The binder covers a mostly helical face of a carrier domain-containing protein from Elusimicrobiaceae, where exposed hydrophobic side chains lie among charged ones. The target sequence, possibly just one domain of that protein, is: MQQQTIDEIKTLIAENIDLGGNDVSGFGAEDAIFGDSGLCLDSLDAVELIMLLQKKYGILIENMQQGREVFKTMGTLADYIEKNRKK

The starting design, a 94-residue minibinder, is: PEEIKEKIYEALDKIGEKYPKERDFLIKELEENPSLFEFAEFIVEFIEEEDPESLVSALLLMAYFEKEGEEDAKERKKLARELAEFLKKEKENQ

Predicted structure:
């Protein structure tokens, strides 16, 4: 179920990425991951997130178009993981 | 594409006086794995980091993860952030 995957991702981010005291508990499927709203991860956080997702789920982002669709929101990321996870 | 490559190499030349090992490592990885330039395009267009300084630091971190895995991940991220700050200070002084 998408919500369980969203909760897993939020835990992964909270445990591994320094959000400067920000809390992930309020983020859901419609929230943006990058940019001026939502989690507001910077480029180095984005790299770390991608590597964490690869380690945990075995997924790979192979091109720019795929990345734009996958990382649009928490929900799109969770959907992608559920469809493509190898672990 | 070709313009991003030139800007990346220019930024790498700037770091060579303080971070020569990191410069050499990333140059080698870019030659061996050109797909890193595609990742740079993703950062520019989607994460909106157009500065060559930020691109070099993100590529360095990505190259470390692909080559070494997650060992020392916190230390590598700290180094990448310090490198980005160094390059941004050099740009401001020009």
């Amino acid at each position: 179920m998408q919500q369980q995957t969203i909760d897993e991702i939020k835990t992964l981010i909270a445990e591994n990425i320094d959000l400067g005291g920000n809390d992930v508990s309020g983020f859901g499927a419609e929230d943006a991951i990058f940019g001026d709203s939502g989690l507001c991860l910077d480029s180095l956080d984005a790299v770390e997130l991608i590597m964490l997702l690869q380690k945990k789920y075995g997924i790979l982002i192979e091109n720019m178009q795929q990345g734009r669709e996958v990382f649009k929101t928490m929900g799109t990321l969770a959907d992608y993981i559920e469809k493509n996870r190898k672990k | 594409p070709e313009e991003i490559k030139e800007k990346i190499y220019e930024a790498l030349d700037k770091i060579g006086e303080k971070y020569p090992k990191e410069r050499d490592f990333l140059i080698k990885e870019l030659e061996e794995n050109p797909s890193l330039f595609e990742f740079a395009e993703f950062i520019v267009e989607f994460i909106e980091e157009e500065d060559p300084e930020s691109l070099v630091s993100a590529l360095l971190l990505m190259a470390y993860f692909e080559k070494e895995g997650e060992e020392d991940a916190k230390e590598r991220k700290k180094l990448a952030r310090e490198l980005a700050e160094f390059l941004k200070k050099e740009k401001e002084n020009q």

Its helices 3, 4 and 5 meet the target. All structures and binding effects here come from computation, and none from measurement. Each variant is built on the best design so far, called the template.

## Variant 1: S57D and K77E

Binder S57, in helix 4, grazes target L44, while K77, in helix 5, rests on that leucine and forms salt bridges with target D45 and E48. On this prediction, S57D with K77E would weaken binding. No reliable pose emerges. Adding carboxylates near an acidic patch probably causes repulsion, though either change could be responsible.

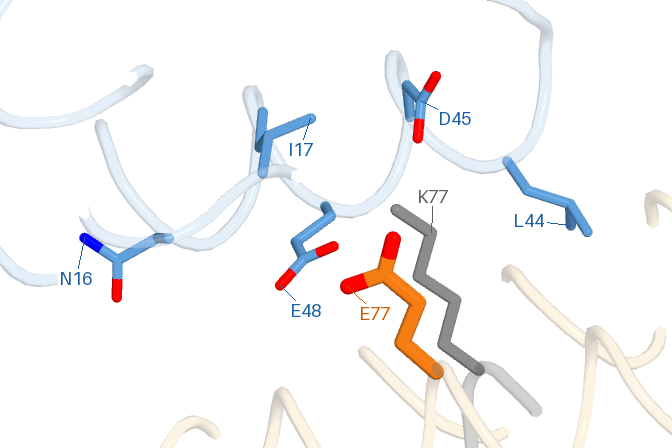
K77E near target L44, D45 and E48, overlaid on the template's pose, with the old side chain gray, the new one orange and target residues blue. In every panel, a dashed line is a polar contact in that particular model; the text goes by what most predictions agree on, which may be fewer bonds.

## Variant 2: F46I and E70T

Binder F46, in helix 3, contacts target F34, R68 and F71; loop residue E70 lies against target K55. The predicted consequence of F46I with E70T is greatly strengthened binding, and this becomes the template. I46 keeps F34 and F71 but trades R68 for G67, while T70 meets target M51. Binder F39 and F42 now reach target I61, although binder E45 loses its salt bridge to R68. The smaller isoleucine may let helix 3 seat better, but the two changes share the credit.

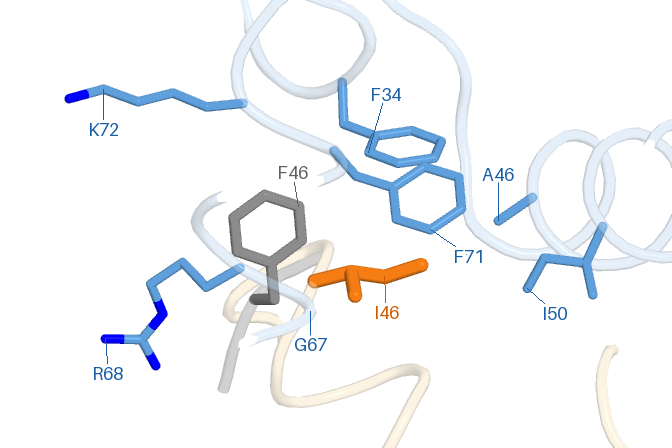
F46I among target F34, G67, R68 and F71.

## Variant 3: L61F and K77G

Binder L61, in helix 4, sits on target L44 and V47, and K77 pairs with target D45 and E48. Computed affinity after L61F and K77G stands far below the template's. F61 shifts to target V47 and E48, and G77 only brushes L44. The lost salt bridges are a plausible cause, as is the bulkier ring.

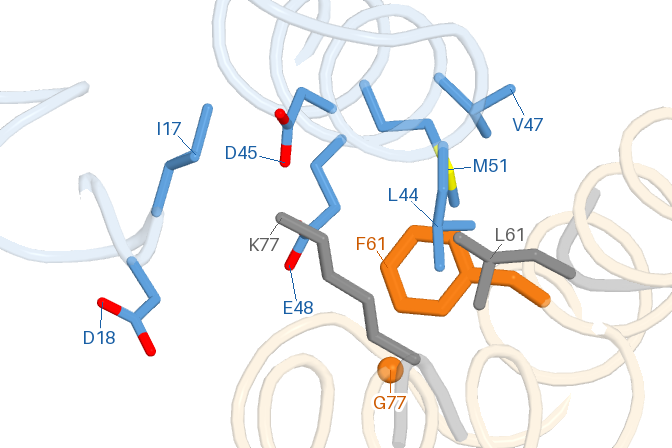
L61F and K77G beside target L44, D45, V47 and E48.

## Variant 4: I43T and A73Q

Binder I43, in helix 3, lightly touches target S43, A46, V47 and I50; A73, in helix 5, skims target E48. Modelled together, I43T and A73Q look like a major downgrade. Q73 gains a hydrogen bond to target E48, but T43 makes no lasting contact and binder E45 lets go of target G67. A small polar residue may serve this largely hydrophobic spot poorly.

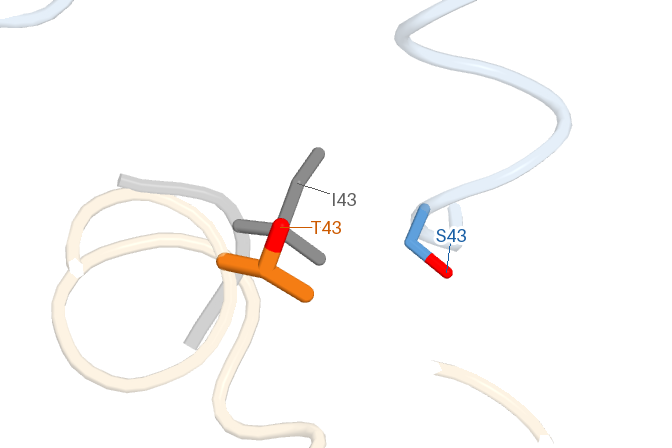
I43T near target S43, with the earlier binder overlaid on the new pose.

## Variant 5: A80E

Binder A80, in helix 5, lies against target L44. On this prediction, A80E would make binding much weaker. The model finds no convincing complex, presumably because a long, charged side chain fits badly where a methyl group meets a leucine.

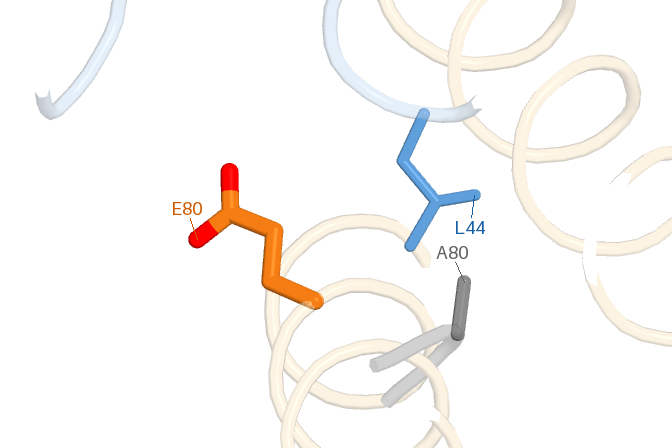
A80E beside target L44, overlaid on the template's pose.

## Variant 6: F65T

Binder F65, in helix 4, covers target V47 and M51. The computed consequence of F65T is weakened binding. T65 retains only M51, suggesting that threonine is too short to span both hydrophobic side chains.

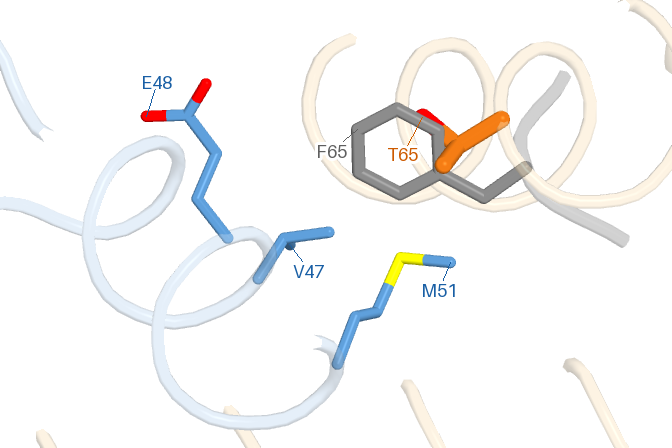
F65T next to target V47, E48 and M51.

## Variant 7: S57Y and A80V

Binder S57 and A80 both touch target L44, the serine only faintly. Predicted affinity after S57Y and A80V falls far below the template's. Neither new residue holds a contact, and binder E45 loses its hydrogen bonds to the backbone of target G67 and R68. Extra bulk around L44 may displace the binder, even when uncharged.

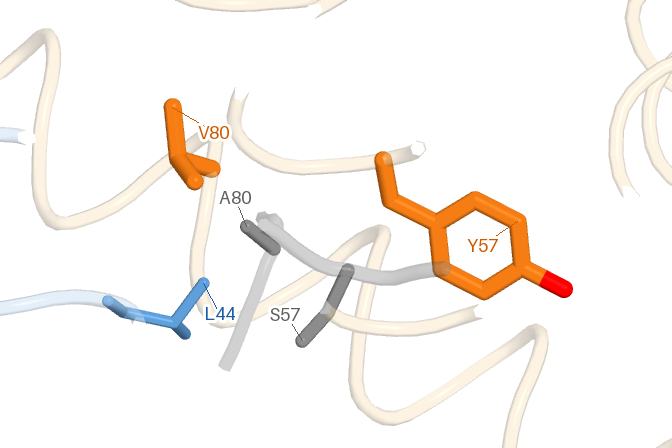
S57Y and A80V around target L44.

## Variant 8: E48D and R81Q

The binder's loop residue E48 forms a salt bridge with target R68. Binder R81, in helix 5, pairs with target D42 and D45 and leans on L44. In silico, E48D with R81Q looks like a severe setback. There is no trustworthy pose to inspect. Glutamine removes a positive charge and aspartate shortens the reach of a negative one, so both sets of ion pairs may suffer.

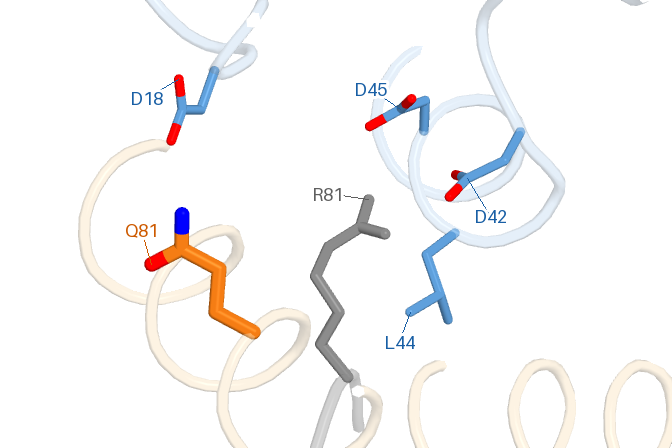
R81Q near target D42, L44 and D45, overlaid on the template's pose.

## Variant 9: I46D

Binder I46 nestles against target F34, G67 and F71. On this prediction, I46D would weaken binding. D46 turns to target R68, making a salt bridge and a backbone hydrogen bond, but leaves both aromatic rings, while binder F39 and F42 lose target I61. The new polar contacts apparently cannot repay the lost hydrophobic packing.

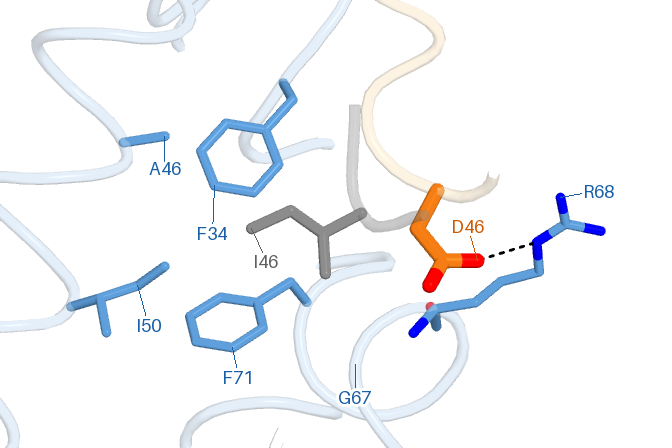
I46D among target F34, G67, R68 and F71.

## Variant 10: A58F and R81I

Binder A58, in helix 4, abuts target S43, and R81 bridges target D42 and D45. The expected consequence of A58F with R81I is greatly weakened binding. No dependable pose results. The ring may crowd S43, and isoleucine cannot pair with the aspartates; their effects cannot be separated here.

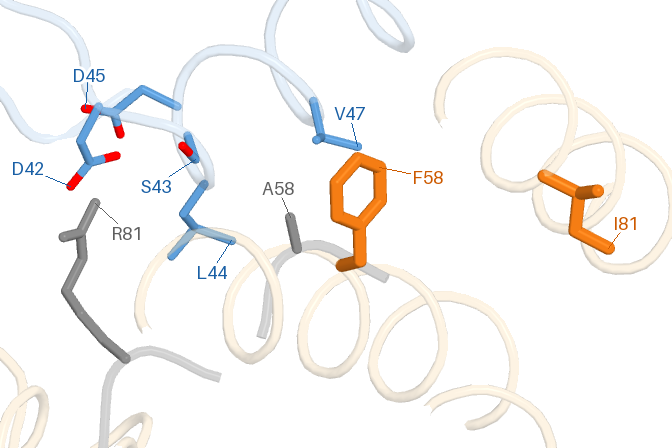
A58F and R81I near target D42, S43, L44 and D45.

## Variant 11: E45R and A58P

Binder E45, in helix 3, hydrogen-bonds to the backbone of target G67 and R68, while A58 meets target S43. Modelled affinity after E45R and A58P stands far below the template's. R45 moves to target M64, and P58 to L44. An arginine side chain cannot replace glutamate as a hydrogen-bond acceptor, and proline may also distort helix 4.

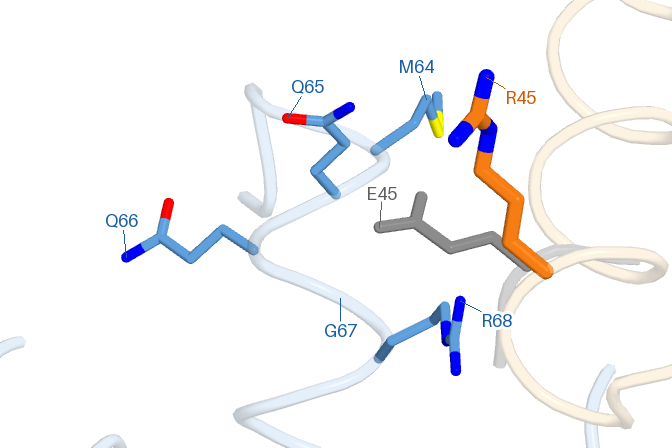
E45R near target M64, G67 and R68.

## Variant 12: I47T

Binder I47, in helix 3, contacts target F34 and S43. Checked computationally, I47T looks like an upgrade, and it becomes the template. T47 keeps F34 but no longer packs against S43. Threonine preserves the branched shape and may suit this partly polar edge, though the contacts do not really explain the gain.

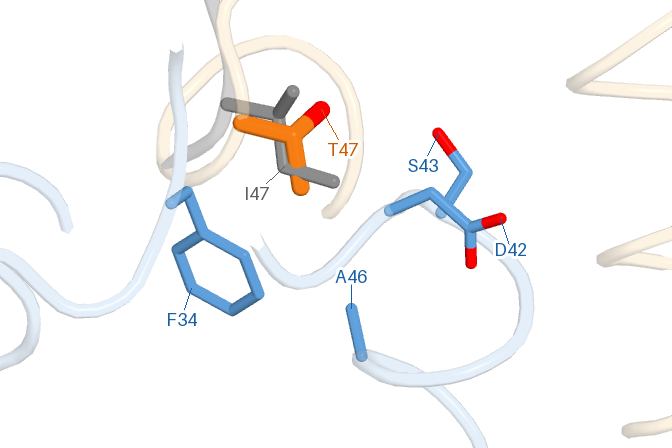
I47T beside target F34 and S43.

## Variant 13: F39A and R81M

Binder F39, in helix 3, spans target V47, I50 and I61; R81 engages target D42, L44 and D45. On this prediction, F39A with R81M would make binding far weaker. A39 has no persistent contact, and M81 keeps L44 without the salt bridges. Both the lost ring and the lost charge probably contribute.

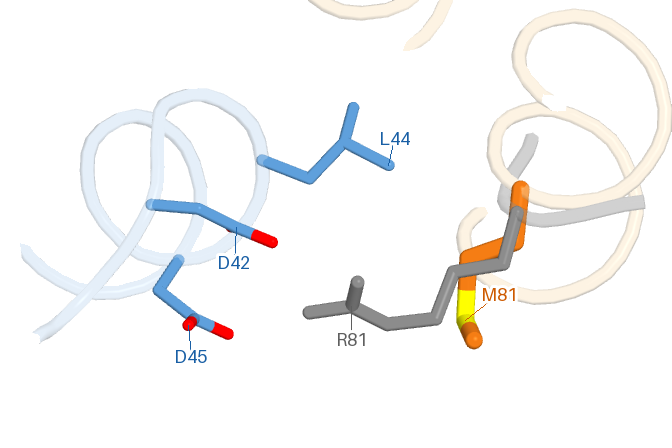
R81M beside target D42, L44 and D45.

## Variant 14: I43L and A84L

In the current template, binder I43 rests on target S43, while A84, in helix 5, has no stable target contact. The predicted consequence of I43L with A84L is strengthened binding, so both are carried forward. L43 reaches target V47 and L84 grazes L44, while binder T47 gains a hydrogen bond to target S43. Leucine's different branching may fit better at position 43, but neither change is tested alone.

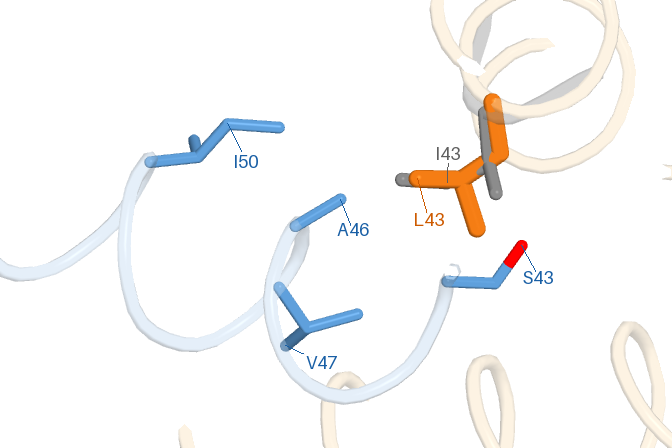
I43L among target S43, A46, V47 and I50.

## Variant 15: K77F and R81S

Binder K77 pairs with target D45 and E48, and R81 with target D42 and D45. Computed affinity after K77F and R81S lies far below the template's. The binder finds no credible pose, most likely because the acidic patch has lost both positive partners.

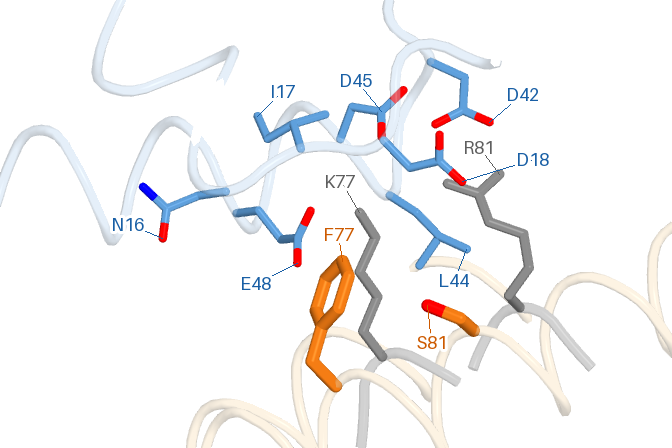
K77F and R81S near target D42, D45 and E48, overlaid on the template's pose.

## Variant 16: F42I

Binder F42, in helix 3, contacts target I50, I61, M64, G67 and F71. In the model, F42I looks like a downgrade. I42 holds only I61, and binder T47 loses its hydrogen bond to target S43. Isoleucine seems too small to fill this broad hydrophobic site.

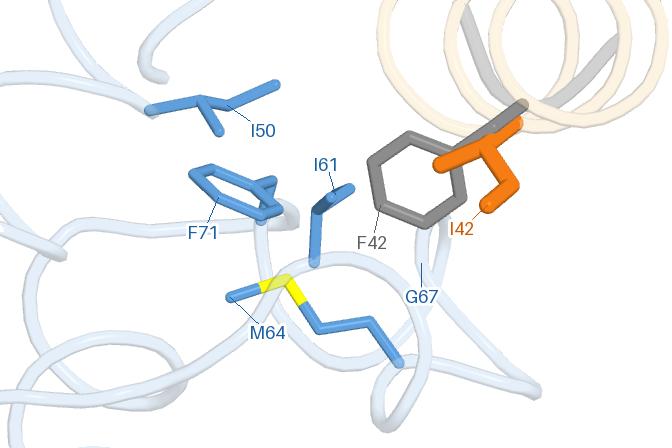
F42I among target I50, I61, M64, G67 and F71.

## What the target wants

The best design is variant 14, which carries I43L, F46I, I47T, E70T and A84L. It has a confidently modelled interface and is predicted to bind much more strongly than the starting design. Its sequence is: PEEIKEKIYEALDKIGEKYPKERDFLIKELEENPSLFEFAEFLVEITEEEDPESLVSALLLMAYFEKEGTEDAKERKKLARELLEFLKKEKENQ

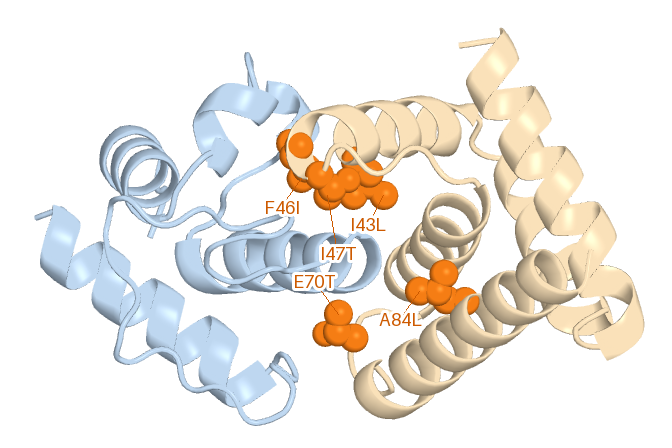
The whole final complex, with the target pale blue, the binder pale orange and side chains that differ from the start as orange spheres.

The predictions favor hydrophobic cover for target F34, V47, I50, M51, I61 and F71. That means phenylalanine at binder positions 42 and 65, and probably 39, with aliphatic residues at 43, 46 and 61. At the rim, they favor threonine at binder 47 and a glutamate at 45 to meet the backbone of target G67 and R68.

Opposite target D42, D45 and E48, they favor keeping binder K77 and R81. Every variant altering either is predicted to bind worse, although each carries a second change. Binder A80, against target L44, appears best left small, as perhaps do S57 and A58. The things to avoid are bulk or negative charge at those close approaches, shrinking the central phenylalanines, and giving up hydrophobic packing at binder 46 for a salt bridge.